# Minibinder mutations against protein phosphatase 1 regulatory subunit 3B-like

The target is protein phosphatase 1 regulatory subunit 3B-like from Hexacorallia.

Target sequence: MSNSRLRKTSSLRGRELLPINDDDDEDGCHGHSILRRHSSLPPKRKNVHFADGFGKPLVSVFSEEEYNIHVAIAAAKRELQNAKKSLKVCFEQPVASEGFRERIEKQFVCLENAVTSQNSLMGTIKVMNIAFHKEVFVRYTLDSWNSHTDVMCSYVQDSNDGITDRFSFAITIPEYFIASGDSFEFAVCYKSDGNEYWDNNGGINYRVECTSAVHNNESHLNGF

Starting binder sequence: MTKYQEQFMKFFDLFGDGSLSFEERKEKVKEEIRRLLKKGDRTEEEEALLKTILSNYVKNFLN

Folding the sequences together gives this model.
Amino acid sequence: MSNSRLRKTSSLRGRELLPINDDDDEDGCHGHSILRRHSSLPPKRKNVHFADGFGKPLVSVFSEEEYNIHVAIAAAKRELQNAKKSLKVCFEQPVASEGFRERIEKQFVCLENAVTSQNSLMGTIKVMNIAFHKEVFVRYTLDSWNSHTDVMCSYVQDSNDGITDRFSFAITIPEYFIASGDSFEFAVCYKSDGNEYWDNNGGINYRVECTSAVHNNESHLNGF
Amino acid sequence: MTKYQEQFMKFFDLFGDGSLSFEERKEKVKEEIRRLLKKGDRTEEEEALLKTILSNYVKNFLN
Repeated sequence: MSNSRLRKTSSLRGRELLPINDDDDEDGCHGHSILRRHSSLPPKRKNVHFADGFGKPLVSVFSEEEYNIHVAIAAAKRELQNAKKSLKVCFEQPVASEGFRERIEKQFVCLENAVTSQNSLMGTIKVMNIAFHKEVFVRYTLDSWNSHTDVMCSYVQDSNDGITDRFSFAITIPEYFIASGDSFEFAVCYKSDGNEYWDNNGGINYRVECTSAVHNNESHLNGF
Repeated sequence: MTKYQEQFMKFFDLFGDGSLSFEERKEKVKEEIRRLLKKGDRTEEEEALLKTILSNYVKNFLN
């Protein structure tokens, strides 16, 4: 039974709607179901034909490539499950949502995409090209807005499409905060010609969690 | 610095192409993973990029 009555609060209740095991760092795998019935389908290929002599190498290459991708993804998933806490964005990427263009046209600024690598959150922001002088920054808090830090964004060269410009940012989060398992949030500001425009994700800000990779988390991949 | 920025911009475009559906983005990212895996002599930067792309593929498309 799903309750639509949620009490999402940023107060210090500390417990949102999540069950008490939302911070369980166990990978859940106490050998559970180890894959059960995993019949492991050997797609063995079938059909490698002698047919005219060209099929075999091609079929082999496709099968090997797909296997290699599967192995790489499985290894990444396992690494995420076994690693220390890491950053995970808790919002749909705005550029992929319906109505992204309308949001930009209405708000004049919108987070486009944000991803994590190591201890960093990185992303891009689109702004309406309505003035020559543009200043874009990300404001984030690690302490529920008792304080905040502003990080200036950099113009992405050649990103203007006649209507919008793109800026990029990177925020590095201290290891002690990540290890604590807490979460933080941010909003974006665009200043132009004495005006100030904000994207705060419809009033709830953009939230990022520090958590273990139970298929949602990422370990510290040393991304570069 | 500039080559890392270029790689990150390509990475962002890969995950956030608003002209593609969820499944199309997923497949596009998978194709880039395939391309990087097939390349036999990846540089250290390419290895780091591959790890980042794989991690984000799992986080964004398999959860």

All structures and binding effects described here are computed predictions, not measurements.

## Step 1: K51L

Lys51, in the binder's third helix, has no stable contact with the target. With K51L, the modelled interaction gets weaker. The mutant cannot be placed reliably on the target, so its contacts are unknown and the cause remains open. The parent sequence is retained.

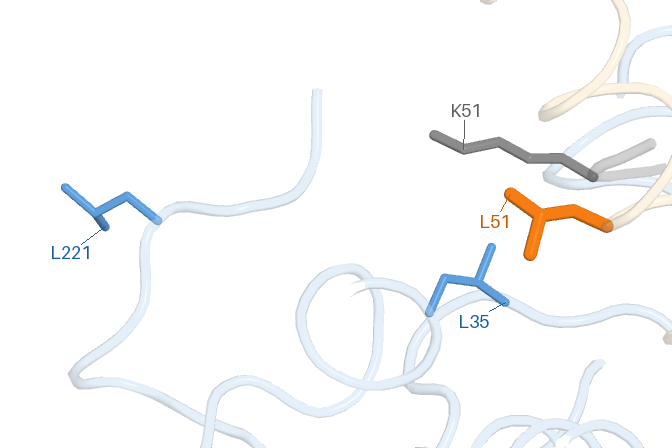
K51L is shown with the old side chain in gray, the new one in orange, and target Leu35 and Leu221 in blue. Here and below, any dashes link polar atoms that lie close in one sampled model; the text goes by what most predictions agree on, which may be fewer bonds.

## Step 2: F11M

Phe11, in the binder's first helix, rests against target Val115. Computed binding is essentially unchanged by F11M. The binder shifts, but methionine reaches the same valine, suggesting that this nonpolar contact does not need an aromatic ring. The mutation is not kept.

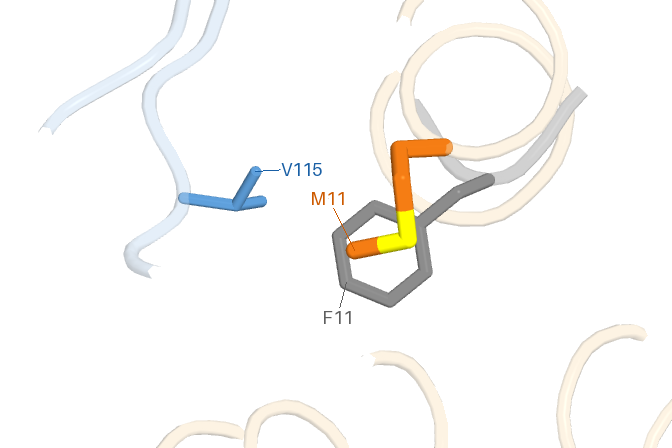
F11M is shown with target Val115.

## Step 3: F12M

The neighboring binder residue, Phe12, lies against target Val115, Met122, Gly123 and Thr124 and forms a backbone hydrogen bond to Asn113. The modelled interface improves with F12M, which enters the parent sequence.

Met12 keeps the hydrogen bond and now packs against Asn113 as well, while leaving Met122. As the binder moves, its Phe15 reaches target Gln93 and its Arg34 loses touch with Glu65. A flexible nonpolar chain may fit these target strands better than a rigid ring.

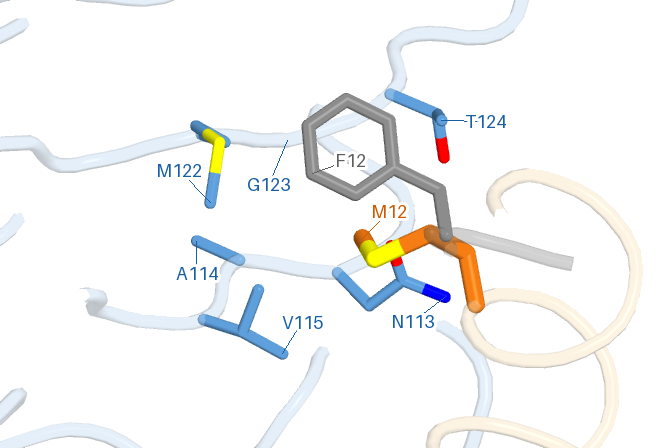
F12M is shown with target Asn113, Ala114, Val115, Met122, Gly123 and Thr124.

## Step 4: F22T

Phe22, in the binder's second helix, makes no lasting target contact. F22T is predicted to be harmless but brings no gain. Threonine also stays out of the interface, which probably explains the tolerance. The parent sequence is unchanged.

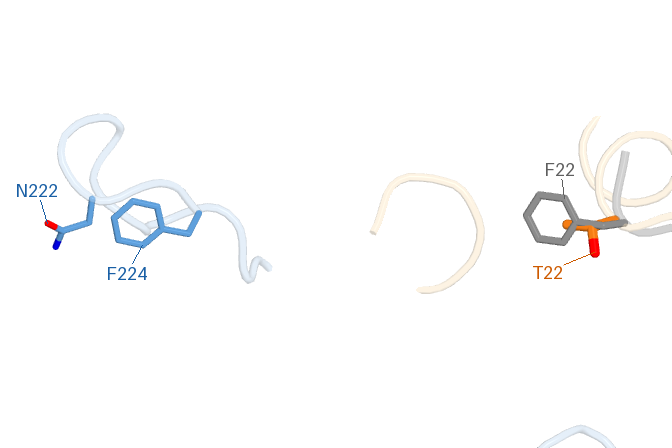
F22T is shown with target Asn222 and Phe224.

## Step 5: E44D

E44D shortens an acidic side chain in the binder's third helix that has no consistent partner on the target. Predicted affinity stays about level. Aspartate preserves the charge and likewise finds no partner, and the mutation is not adopted.

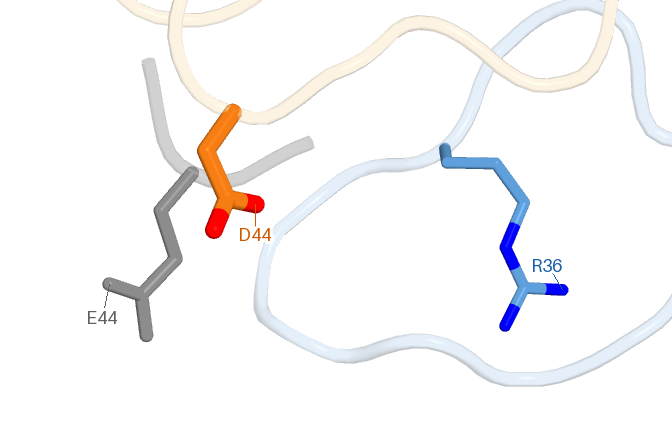
E44D is shown with target Arg36.

## Step 6: M12Q and F61D

Binder Met12 contacts target Asn113, Val115, Gly123 and Thr124, whereas Phe61 in the third helix does not regularly meet the target. When M12Q and F61D are combined, computed binding goes down, and both are discarded.

Gln12 only grazes the strands and loses the backbone hydrogen bond, and Asp61 remains unengaged. In the shifted complex, binder Phe11 and Phe15 leave target Val115, although Phe8 reaches it. A polar amide may suit this largely nonpolar patch poorly, but F61D could also contribute.

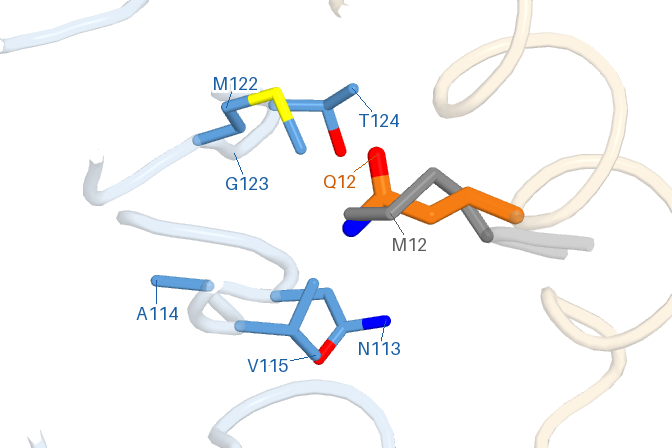
M12Q is shown with target Asn113, Ala114, Val115, Met122, Gly123 and Thr124.

## Step 7: T52V

Thr52, in the binder's third helix, touches target Ser117 and hydrogen-bonds to it. Predicted affinity is higher with T52V, and the mutation is carried forward.

Valine replaces the hydroxyl with a methyl group, giving up the hydrogen bond but contacting both Ser117 and target Met122. The binder resettles, with Met12 gaining target Ala114 and Phe15 leaving Gln93. Nonpolar packing against Met122 appears to be worth more than the lost bond.

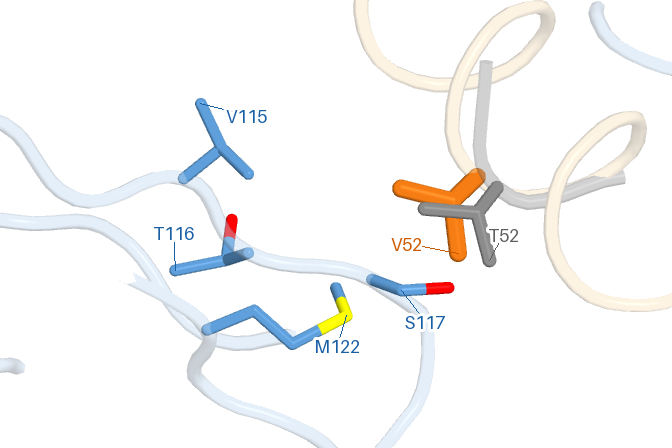
T52V is shown with target Val115, Thr116, Ser117 and Met122.

## Step 8: F8I and D13N

In the binder's first helix, Phe8 leans on target Met122 and Asp13 forms a salt bridge with target Arg166. The modelled interface deteriorates sharply under F8I and D13N, so the parent sequence stands.

Ile8 has no persistent contact, and neutral Asn13 holds Arg166 only by a hydrogen bond. The binder moves, and its Val52 also loses Met122. Uncovering that methionine and removing the charge pair are both plausible causes, and this step cannot separate them.

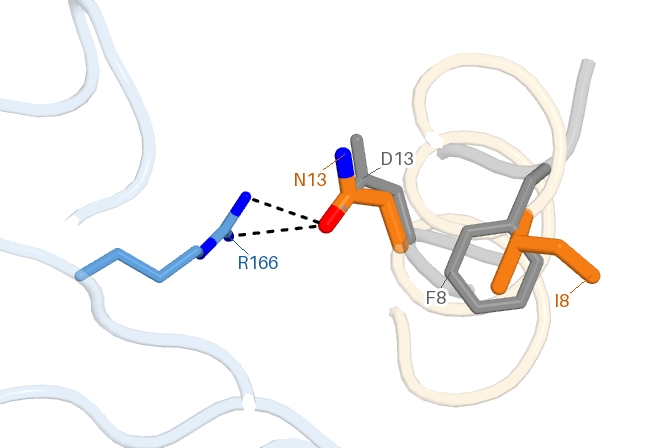
F8I and D13N are shown with target Arg166, with the old binder superimposed on the new pose.

## Step 9: L54F

Leu54, in the binder's third helix, sits against Ala72 and Ile73 on a target helix. L54F is predicted to be very harmful and is dropped. Phenylalanine retains Ala72 but loses Ile73, and binder Leu37 comes away from Ala72 as the complex rearranges. The ring is probably too bulky for the space between these helices.

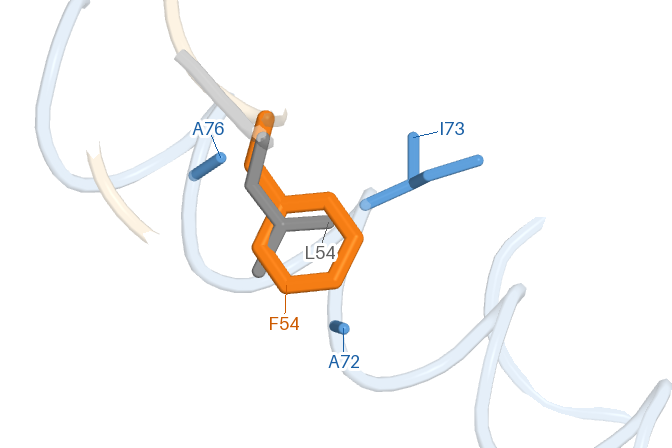
L54F is shown with target Ala72, Ile73 and Ala76.

## Step 10: K38N and V52I

Lys38, in the binder's second helix, forms a salt bridge with target Glu65, and Val52 contacts target Ser117 and Met122. K38N and V52I together leave the modelled interaction about as strong as before, and neither is kept.

Asn38 still touches Glu65 but trades the salt bridge for a hydrogen bond to target Asn68. Ile52 keeps valine's partners. Both positions seem to allow some variation, although opposing effects could be cancelling.

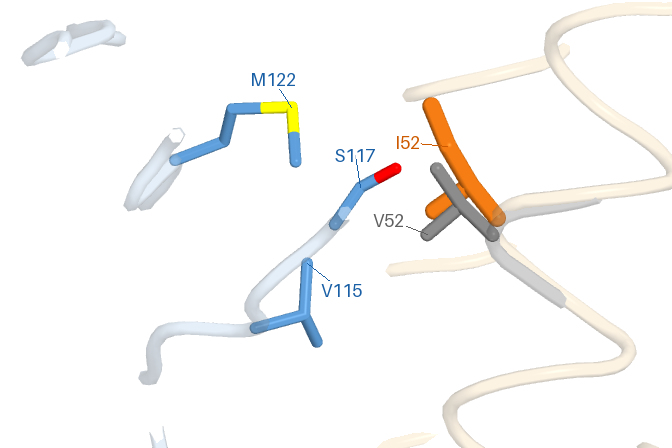
V52I is shown with target Val115, Ser117 and Met122.

## Step 11: R34P

Arg34, also in the binder's second helix, pairs with target Glu66 through a salt bridge and lies along Ile69. Computed binding hardly changes with R34P, and the parent sequence keeps arginine.

Proline loses the salt bridge but touches Glu65 and Ile69. Nearby, binder Ile33 gains target Ile73 and Leu37 gains Asn68, while some packing is lost elsewhere. The salt bridge therefore looks dispensable, perhaps because new contacts compensate, even though proline usually strains a helix.

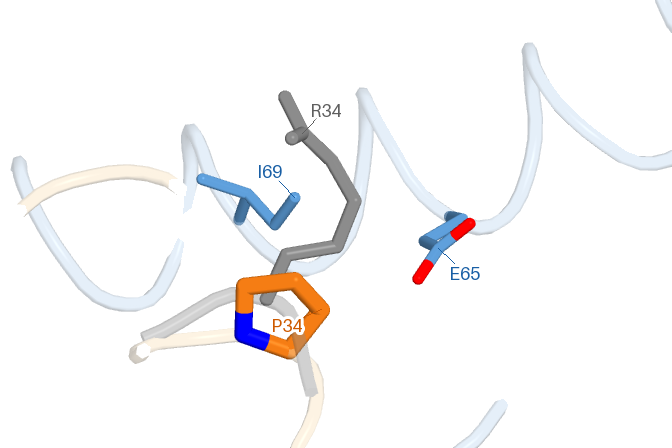
R34P is shown with target Glu65 and Ile69, with the old binder overlaid on the new pose.

## Step 12: M9D and K59L

Met9, in the binder's first helix, covers target Thr124 and Val156. Lys59, in the third, rests on target Leu80 and hydrogen-bonds to the side chain and backbone of Thr116. Predicted affinity is lower with M9D and K59L, and the pair is set aside.

Asp9 merely brushes Val156, while Leu59 keeps Leu80 but cannot make lysine's hydrogen bonds. Either the short, charged side chain on a mostly nonpolar surface or the lost bonds to Thr116 could account for the result.

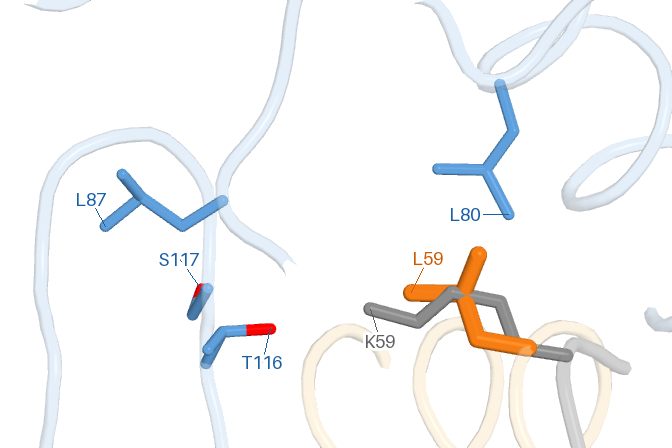
K59L is shown with target Leu80, Leu87, Thr116 and Ser117.

## Step 13: F8L and R34A

Binder Phe8 contacts target Met122, and Arg34 engages target Glu66 and Ile69. With F8L and R34A, the modelled interaction gets much weaker, and neither mutation is carried forward.

Leu8 scarcely reaches Met122, and Ala34 retains only Ile69. The binder shifts, and its Met12 loses packing against target Asn113 and Ala114. Since R34P removes the same salt bridge without penalty, loss of the Phe8 ring is the likelier cause, though it is never tested alone.

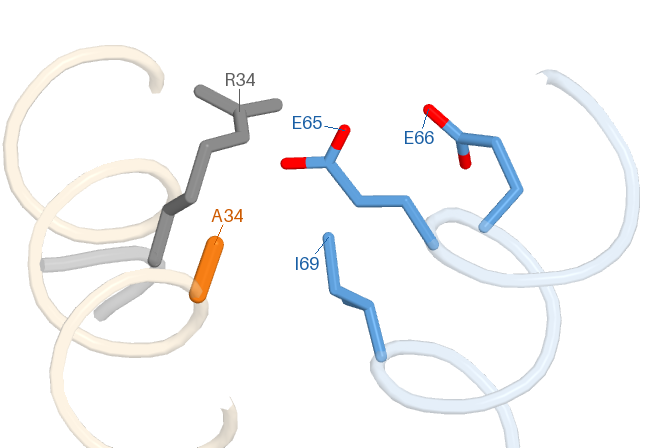
R34A is shown with target Glu65, Glu66 and Ile69.

## Step 14: F15V and S55E

Phe15, in the binder's first helix, contacts target Val115, while Ser55 in the third only skims target Leu80. Computed binding goes up with F15V and S55E, and both join the parent sequence.

The longer Glu55 lies against Leu80 and Ser117 and hydrogen-bonds to Ser117 and the backbone of target Gln118. Val15 touches target Gln93, Asn113 and Val115 only lightly, and binder Phe11 leaves Val115 as the complex adjusts. The glutamate's new bonds are a plausible source of the gain, but the smaller residue at position 15 may also help.

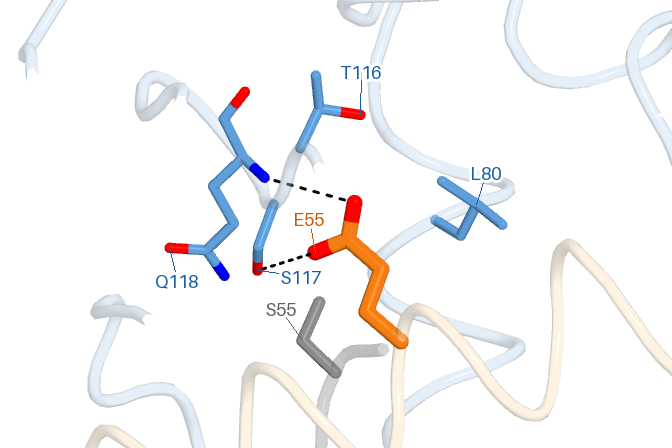
S55E is shown with target Leu80, Thr116, Ser117 and Gln118.

## Step 15: L49H

Leu49, in the binder's third helix, has no sustained target contact. The modelled interface deteriorates greatly with L49H, which is not kept.

Histidine makes no stable contact either, so direct interactions do not explain the result. The binder shifts: Met12 regains its backbone hydrogen bond to target Asn113, but Gln5 leaves target Tyr155 and Val156, and Lys59 loses its bond to the Thr116 backbone. Leucine may support the binder's own helical packing.

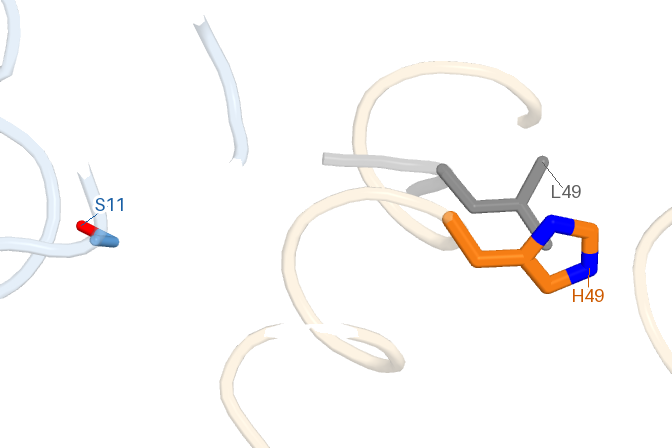
L49H is shown with target Ser11.

## Final design and what the target favors

The best design comes from step 14 and carries F12M, F15V, T52V and S55E. Its predicted affinity is much higher than that of the starting binder, and its interface is modelled with confidence.

Final binder sequence: MTKYQEQFMKFMDLVGDGSLSFEERKEKVKEEIRRLLKKGDRTEEEEALLKVILENYVKNFLN

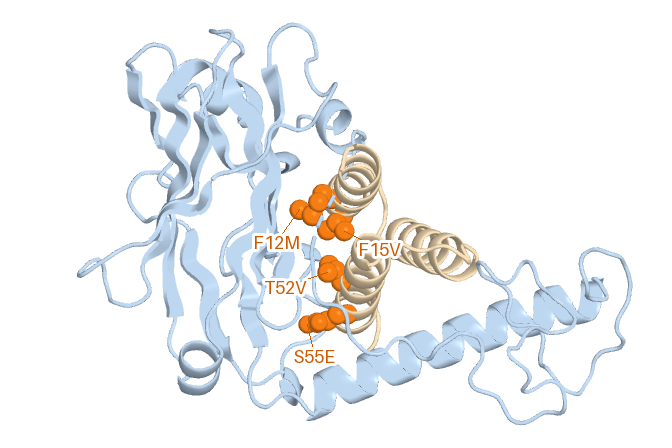
The final complex shows the target in pale blue and the binder in pale orange, with side chains that differ from the start as orange spheres.

On the target's strands, the predictions favor nonpolar binder side chains: methionine at position 12 over Asn113 to Val115 and Thr124, and valine at 52 beside Met122. Phe8 on Met122 and Met9 on Thr124 and Val156 also appear worth keeping, although they are changed only alongside other residues. Against the target's helix, the predictions favor leucine at 54, flanked by the untested Leu37, Tyr57 and Val58.

Polar contacts border this packing. Binder Asp13 pairs with target Arg166, Asn56 and Lys59 bond to Thr116, and Glu55, favored in combination with Val15, bonds to Ser117 and Gln118. The salt bridges from binder positions 34 and 38 seem replaceable.

The predictions argue against an aromatic ring at 54 and, less firmly, against smaller residues at 8, polar residues at 9 and 12, and removal of the charges at 13 and 59. They also disfavor L49H and K51L, so a position without target contacts is not necessarily free to change.